Nanobody variants against a bacterial acyltransferase

The target is a bacterial acyltransferase, or possibly one domain of it: MALLPLARLQCALAGVAWGKGWLFYGLPILQRHRASTMHFGAHLTLRSLAASNPLAPNHPVVLTTREAGAALSIGDHVGITGGAVVCAQRVSIGSRVMIGANSILCDTDFHPLDAAVRRERPLDAATAPVVIEDDVFIGMGCLILKGVTIGRGSVIGAGSVVTRDVPAGVIAAGSPARVIRAL

The starting nanobody, numbered sequentially along the chain: QVQLQESGGGLVQAGGSLRLSCTTSGLISSIDVLSWFRQAPGEEREFVGAIILSDGSTDYADSVKGRFTISRDNAKNTFYLQMNSLKTEDTAVYYCAAFDFDSRYYRPLRGYWGQGTQVTVSS

The two are predicted to dock like this:
């Protein structure tokens, strides 16, 4: 009851425009870089409380833009349970996307892969955009890594690690994820 | 430690105006947001509007935009809710509140509430 008014204030402080029909079960963690954008469509559902979903988030939903110029966009009718969306460059989530409990999308390596570079410049990480097209269903416990596009209507099986693009209209699963079949 | 006290509530006819005051005292320097909420009988407490203390920007619920204005007088430690073009659905107990948020994650650390003031809009 009291959390929805606090979510409105949280968004105002973070510079995130409040959208029509939003439902927050518990407060997310919002960390927006001052020179970045977060733009979310109507009917966003964020489940941050363990009691809000049978698969129970292991922590509040994390939505973060980490750098100047980063852009995080979410379309209409998206649901996210726990997990994180980490944006250093660009993460685009379309409409009617469901992101299962505790899944993580990140468009950055966080640190350089080369050990010598990492010692000198630990925050100089490679980034590449993540794109989740409309009507995608991402199962619980998935990792969606930098540079991945998941095509319209596809399903990602629970526990998958997606390191490459997934075409539209398929089921993909595994670590690394592979196309299992057409839908 | 912040104390808040609302005043200025009362009975007003539809189409009329009313100005609510919220006097703040205590350790106000840690507060990020001053806000107005309202609660009608049998309903959940709802957001009315807020002012961000660092830059003075305001935000309002859609139901009151264009009719309600928040302002403040730092010399008097008071902030206001000017309510114009009042409707019967604006009838509620109005609360002022103050919040301190984690600057990193924008989650509330502490919240302080006034006791409320009744506003009744008659047709």
């Amino acid at each position: 009851m009291a959390l929805l008014p606090l979510a409105r204030l949280q968004c105002a402080l973070a510079g995130v425009a409040w959208g029509k029909g939003w439902l927050f079960y518990g407060l997310p963690i919002l960390q927006r870089h001052r020179a970045s954008t977060m733009h979310f469509g109507a009917h966003l559902t964020l489940r941050s409380l363990a009691a809000s979903n049978p698969l129970a988030p292991n922590h509040p939903v994390v939505l973060t833009t980490r750098e100047a110029g980063a852009a995080l966009s979410i379309g209409d009718h998206v649901g996210i349970t726990g997990g994180a969306v980490v944006c250093a460059q660009r993460v685009s989530i379309g409409s009617r996307v469901m992101i299962g409990a505790n899944s993580i999308l990140c468009d950055t390596d966080f640190h350089p892969l080369d050990a010598a570079v990492r010692r000198e410049r630990p925050l100089d990480a490679a980034t590449a955009p993540v794109v989740i097209e409309d009507d995608v269903f991402i199962g619980m416990g998935c990792l969606i890594l930098k540079g991945v596009t998941i095509g319209r209507g596809s399903v990602i099986g629970a526990g998958s690690v997606v390191t490459r693009d997934v075409p539209a209209g398929v089921i993909a699963a595994g670590s690394p994820a592979r196309v299992i079949r057409a839908l | 430690q912040v104390q808040l006290q609302e005043s200025g509530g009362g009975l007003v006819q539809a189409g009329g105006s009313l100005r609510l005051s919220c006097t703040t005292s205590g350790l106000i320097s840690s507060i990020d947001v001053l806000s107005w909420f309202r609660q009608a009988p049998g309903e959940e407490r709802e957001f009315v509007g807020a002012i961000i203390l660092s830059d003075g920007s305001t935000d309002y619920a859609d139901s009151v935009k264009g009719r309600f204005t928040i302002s403040r007088d730092n010399a008097k430690n008071t902030f206001y809710l000017q309510m114009n073009s009042l409707k019967t659905e604006d009838t509620a107990v109005y609360y002022c509140a103050a919040f301190d948020f984690d600057s990193r994650y924008y989650r509330p650390l502490r919240g302080y509430w006034g006791q409320g003031t009744q506003v009744t809009v008659s047709s």

All structures and binding effects described here are computed predictions, not measurements.

For binding to the target, S57R with Y105N is predicted to be beneficial. In the binder's CDR2, Ser57 has no lasting contact, whereas the longer arginine hydrogen-bonds to the backbone of target Ala12. In CDR3, Asn105 does what tyrosine did, resting against target Ile29 and pairing backbone to backbone with Leu30 in the same strand. The new arginine bond is the likelier source of the gain, though neither substitution is tested alone. This variant becomes the running best.

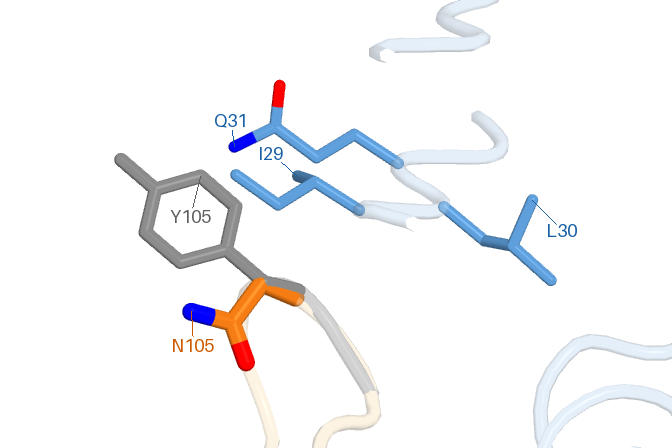
Y105N beside target Ile29, Leu30 and Gln31, with the old side chain gray, the new one orange and target residues blue. Here and below, any dashes link polar atoms that lie close in one sampled model; the description keeps to bonds found in a majority of the models.

Swap in I31F, Y106K and R107L, and the nanobody ends up a stronger predicted binder. In CDR3, Lys106 keeps tyrosine's backbone hydrogen bond to target Gln10 and its contacts with Leu13, Ala14 and Leu30, probably through lysine's long hydrocarbon stem. Leu107 gives up arginine's bonds to the backbone of target Leu27 and Pro28 but still lies against Leu27, a suitably nonpolar partner. CDR1 position 31 stays off the target. Elsewhere, binder Ser35 touches target Leu9, while binder Arg104 and Asn105 reach target Gln31, the asparagine through a hydrogen bond. All three substitutions carry forward.

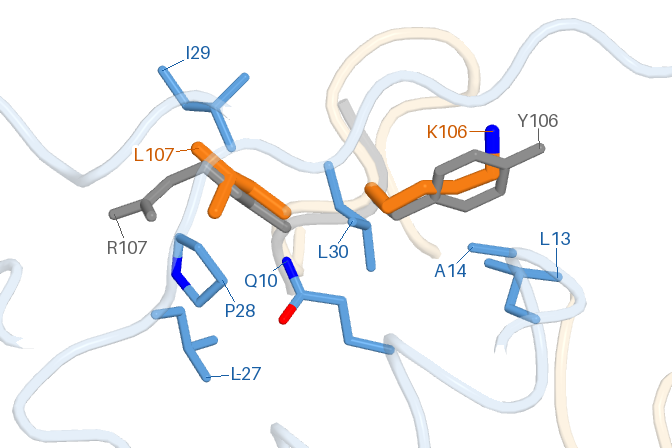
Y106K and R107L with target Gln10, Leu13, Ala14 and Leu27 through Leu30.

As a result of R57G, N105Y and L109I, predicted affinity decreases sharply. Glycine forfeits Arg57's hydrogen bonds, which by now reach the backbone of both target Ala12 and Leu13. Tyr105 retains target Ile29 but loses the bonds to Leu30 and Gln31, and binder Arg104 and Lys106 also let go of that strand. Position 109 makes no lasting contact either way. Weakening two anchors at once plausibly explains the drop, and the running best stands.

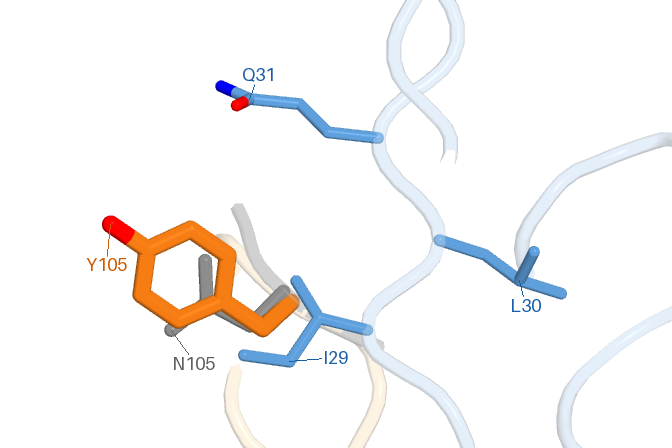
N105Y beside target Ile29, Leu30 and Gln31.

L53F, D100E, S103R and R104Q on the binder: predicted binding up versus the running best. Positions 53 in CDR2 and 100 and 103 in CDR3 have no persistent target contact before or after. Gln104 only grazes target Leu30 and Gln31, where arginine leaned on Gln31, and binder Val33 picks up target Leu9. These small shifts do not clearly explain the gain. The four substitutions join the running best together.

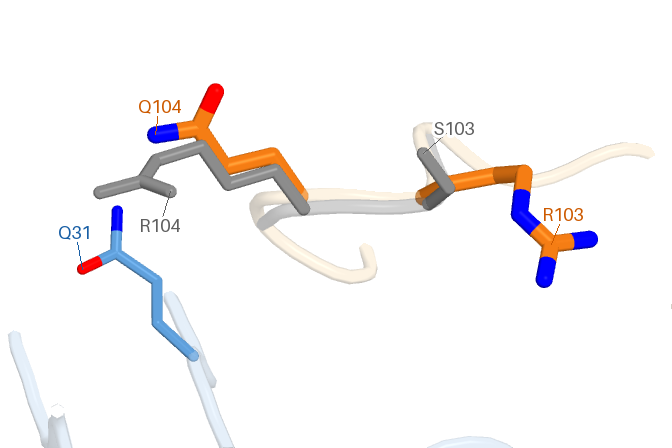
R104Q and S103R near target Gln31.

For binding to the target, I52P with R57A is computed to be detrimental. In CDR2, Pro52 preserves isoleucine's contacts with target Ala12 and Leu13. Ala57 bonds backbone to backbone with target Ala12 and touches Gly15, but the bond to Leu13 is gone. Binder Ser35 and framework Phe37 both lose target Leu9, suggesting that the helix sits less snugly. Neither substitution is kept.

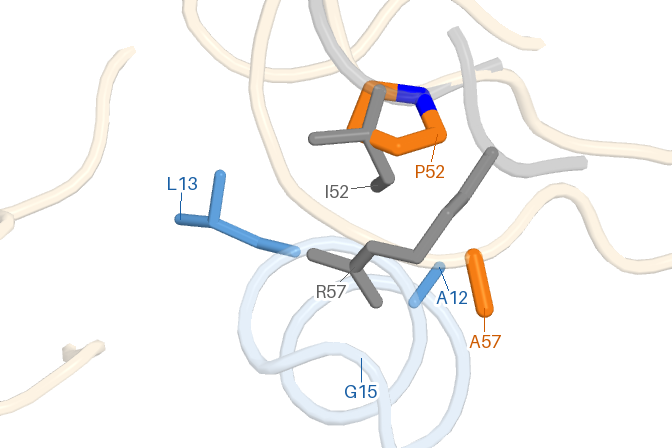
R57A and I52P near target Ala12, Leu13 and Gly15, with the old binder laid onto the new pose.

Swap in D59M and Q104N, and the model gives a much weaker binder. No reliable complex emerges, so the new contacts are unknown. In the running best, CDR2 Asp59 forms a salt bridge with target Arg8, which uncharged methionine cannot do. That seems more important than shortening the binder's lightly engaged Gln104. The variant is dropped.

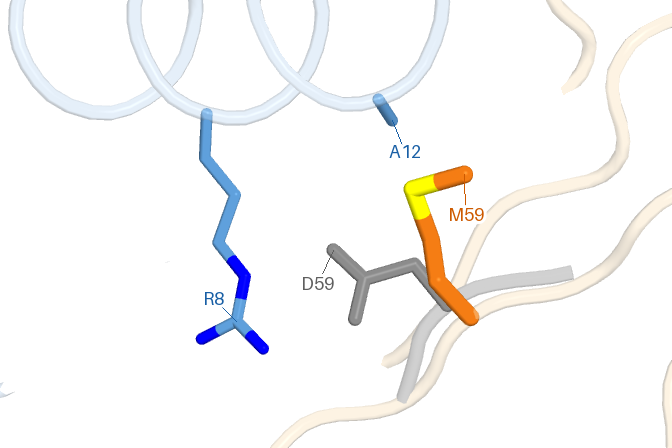
D59M near target Arg8 and Ala12, with the variant laid onto the earlier design's pose.

As a result of S35F and F101I, computed affinity decreases steeply, and the binder cannot be placed with confidence. In the running best, CDR1 Ser35 sits against target Leu9, while CDR3 Phe101 covers Leu9, Gln10 and Leu13. A ring at 35 may crowd the helix, and isoleucine at 101 may cover too little of it. Both are discarded.

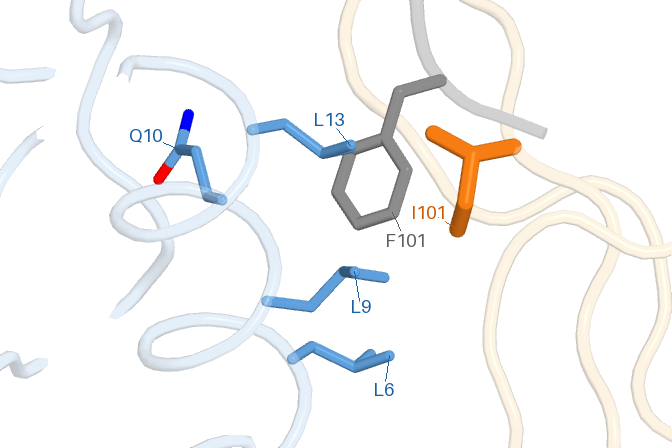
F101I beside target Leu6, Leu9, Gln10 and Leu13.

I52L and D59S on the binder: predicted binding far down versus the running best. Leu52 merely brushes target Leu13, where isoleucine held both Ala12 and Leu13. Ser59 touches target Ala12 but has no salt bridge to Arg8. Binder Tyr60 also loses its backbone bond to target Arg8, and binder Asp32 and Ser35 lose target Leu13 and Leu9, respectively. The grip appears to loosen along the helix, and the variant is set aside.

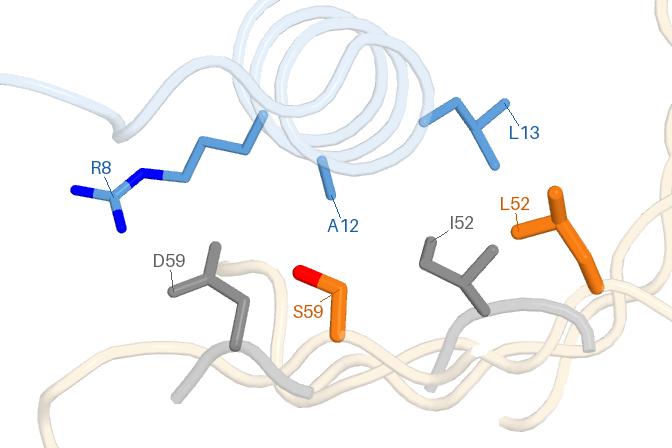
I52L and D59S with target Arg8, Ala12 and Leu13.

For binding to the target, D59E with Q104I is expected to be detrimental. Glu59 keeps the salt bridge to target Arg8 and adds contact with Ala12, while Ile104, like glutamine, only skims target Leu30 and Gln31. The contacts do not explain the loss, though it is milder than in the variants so far that remove the charge at 59. The running best is unchanged.

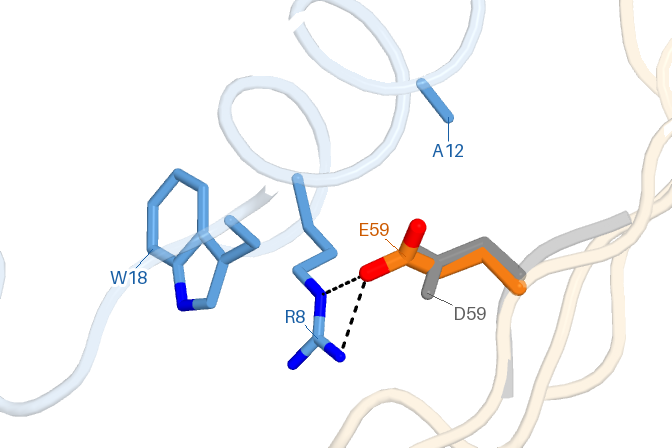
D59E near target Arg8, Ala12 and Trp18.

Swap in I52L, R57S and F101N, and the nanobody is predicted to end up a far weaker binder, with no dependable docking. All three original residues contact target Leu13. Serine lacks arginine's reach to the helix backbone, and polar asparagine is probably a poor replacement for a ring lying over target Leu9 and Leu13. None carries forward.

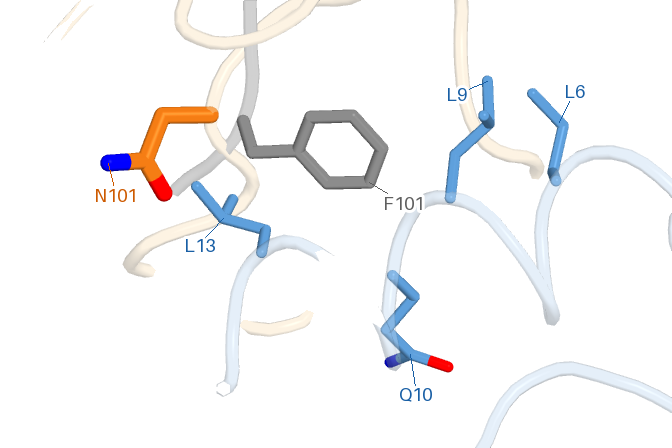
F101N near target Leu6, Leu9, Gln10 and Leu13, with the variant laid onto the earlier design's pose.

As a result of R57W and K106V, modelled affinity decreases greatly, and the binding geometry is uncertain. Tryptophan may be too rigid to reproduce Arg57's bonds to target Ala12 and Leu13. Short, branched valine may fail to span target Leu13, Ala14 and Leu30, as both lysine and tyrosine do at 106. The running best stays.

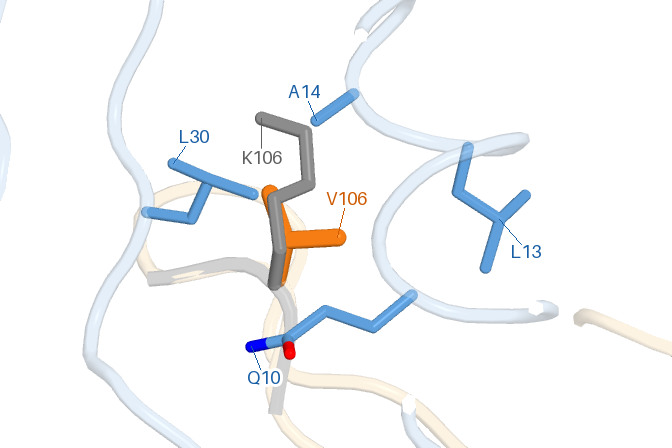
K106V beside target Gln10, Leu13, Ala14 and Leu30.

R57Q, F99Y, F101L and N105D on the binder: computed binding far down versus the running best, without a trustworthy pose. Tyrosine adds a hydroxyl where CDR3 Phe99 meets target Leu6 and Leu9, and leucine removes the ring at 101. Glutamine shortens the reach from 57, and aspartate puts a charge beside target Ile29 and Gln31. Any of these could contribute, and all are dropped.

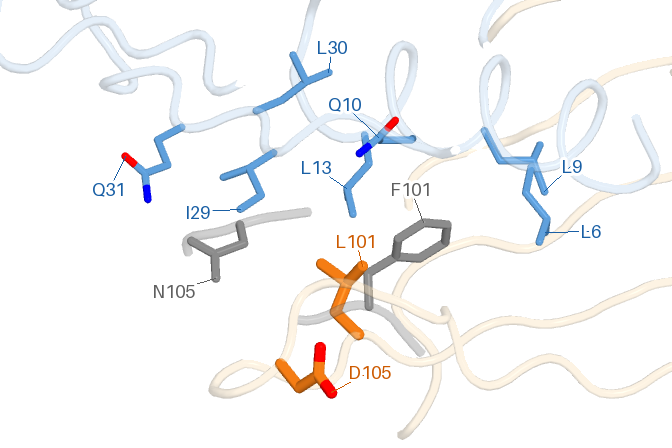
N105D and F101L near target Leu9, Gln10, Leu13 and Ile29 through Gln31, with the variant laid onto the earlier design's pose.

For binding to the target, the combination of V33A, I52Y and D59Y is predicted to be highly detrimental. The model settles on no clear arrangement. Alanine trims CDR1 Val33's nonpolar contact with target Leu9 and Leu13, Tyr52 may be too bulky beside target Ala12, and Tyr59 offers no charge to target Arg8. The variant is not kept.

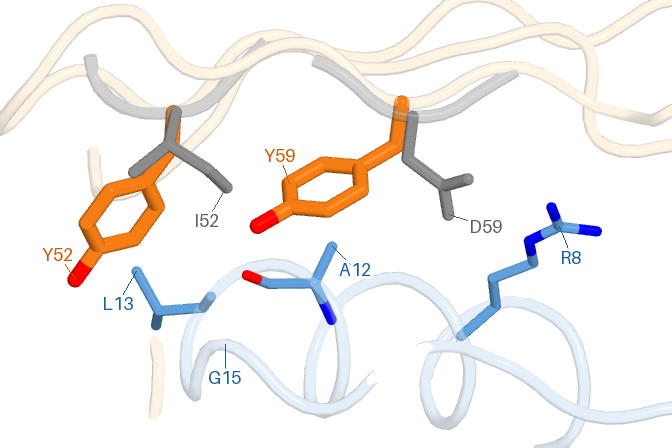
I52Y and D59Y near target Arg8, Ala12, Leu13 and Gly15, with the variant laid onto the earlier design's pose.

Swap in S35D, Q104K and P108R, and the expected result is a much weaker binder whose placement is unresolved. Binder Ser35 and CDR3 Pro108 lie against target Leu9 and Leu27, respectively, so charges at these positions may be costly to bury. Losing proline could also loosen the loop, while position 104 has little contact to lose. The running best remains.

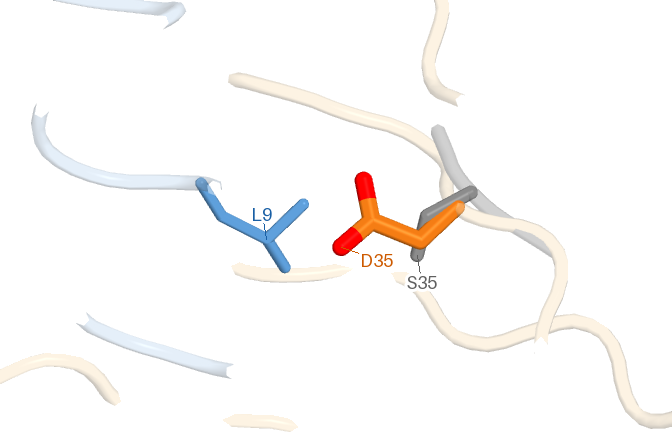
S35D near target Leu9, with the variant laid onto the earlier design's pose.

As a result of D32E, S35F, F99L and F101D, predicted affinity decreases heavily, and no credible complex forms in the model. The binder loses both rings covering target Leu9, one of them to a charged residue, which likely undermines the hydrophobic core of the interface. It also gains bulk at 35 and lengthens CDR1 Asp32, which touches target Leu13. All four are left behind.

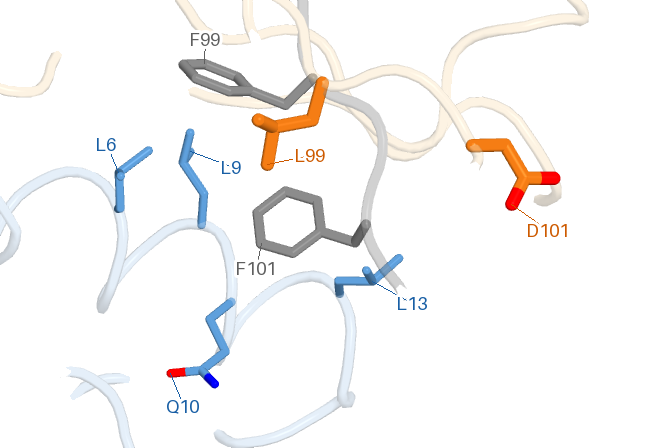
F99L and F101D near target Leu6, Leu9, Gln10 and Leu13, with the variant laid onto the earlier design's pose.

S35W, D59Y, N105V and K106Y on the binder: modelled binding far down versus the running best, with no reliable orientation. Tyrosine at 106 made the same contacts as lysine earlier, so it is the least likely cause. More plausibly, Trp35 crowds target Leu9, Tyr59 cannot balance target Arg8, and Val105 has no side-chain hydrogen bond to offer target Gln31. The variant is discarded.

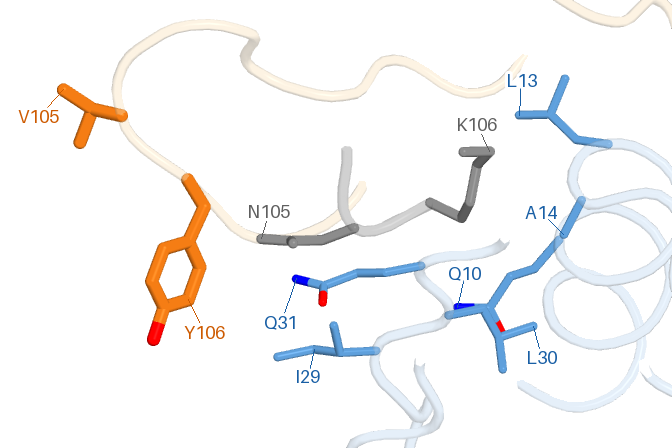
K106Y and N105V near target Gln10, Leu13, Ala14 and Ile29 through Gln31, with the variant laid onto the earlier design's pose.

For binding to the target, the set S35R, I52V, K106R and L107T is computed to be strongly detrimental. The pose is too uncertain to read contacts from. A large, charged arginine beside target Leu9 is a plausible cause. Val52 and Thr107 also offer less nonpolar surface to target Leu13 and Leu27, respectively, while Arg106 is a conservative exchange. Nothing carries forward.

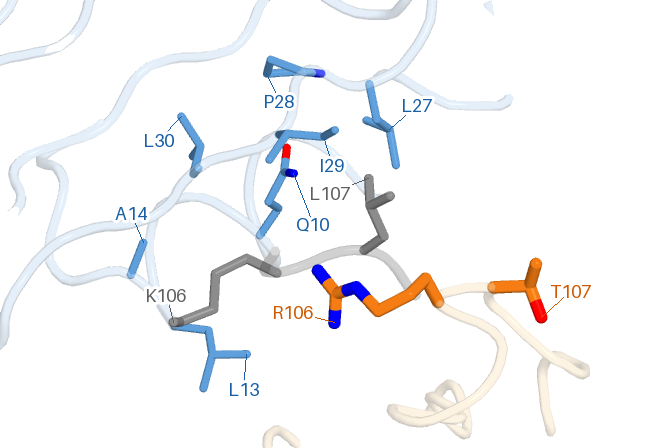
K106R and L107T near target Gln10, Leu13, Ala14 and Leu27 through Leu30, with the variant laid onto the earlier design's pose.

Swap in D32L and V33S, and the nanobody ends up a far weaker predicted binder. Both CDR1 residues now make only glancing contact, Leu32 with target Leu13 and Ser33 with Leu9 and Leu13. Binder Phe37 loses target Leu9 and binder Arg57 loses its bond to target Leu13, although binder Asp59 gains target Ala12. Leucine's extra hydrophobicity does not appear to make up for the missing valine, and the variant is dropped.

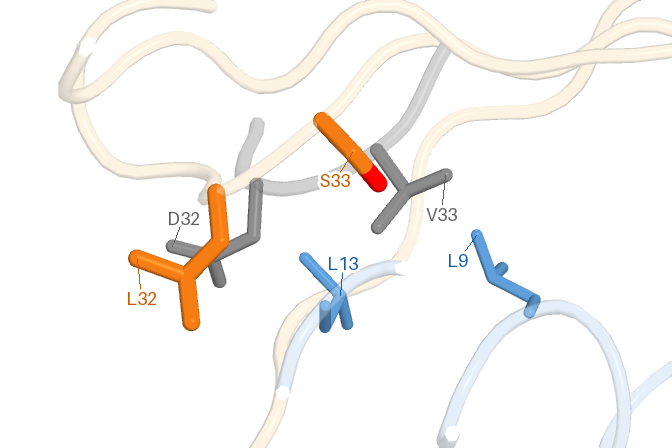
V33S and D32L beside target Leu9 and Leu13.

The best design overall carries I31F, L53F, S57R, D100E, S103R, R104Q, Y105N, Y106K and R107L. It has a confidently modelled interface and is predicted to bind far better than the starting nanobody.

Its sequence is: QVQLQESGGGLVQAGGSLRLSCTTSGLISSFDVLSWFRQAPGEEREFVGAIIFSDGRTDYADSVKGRFTISRDNAKNTFYLQMNSLKTEDTAVYYCAAFEFDRQNKLPLRGYWGQGTQVTVSS

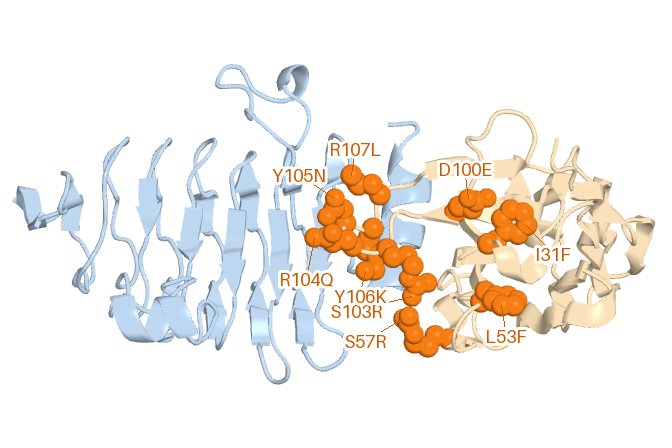
The whole final complex, with the target pale blue, the binder pale orange and side chains that differ from the start as orange spheres.

The predictions favor a close nonpolar fit around the target's helical Leu9 and Leu13, supplied by binder Val33, Ile52, Phe99 and Phe101 and by framework Phe37 and Phe47. Alongside these, they favor Asp32 and a small, uncharged Ser35. Polar anchors border this patch: binder Asp59 and the Tyr60 backbone hold target Arg8, and binder Arg57 reaches the backbone of target Ala12 and Leu13.

Along the target's strand, the predictions favor Asn105, which pairs with Leu30 and hydrogen-bonds to Gln31. Binder position 106 suits a side chain long enough to bridge helix and strand, such as lysine, and nonpolar Leu107 and Pro108 suit target Leu27.

The predictions disfavor bulk or charge at binder position 35, shrinking Val33, reshaping Ile52, replacing Arg57 or Asp59, and removing the rings at 99 and 101. Because every variant combines substitutions, these preferences are inferred from groups of changes and not established one residue at a time.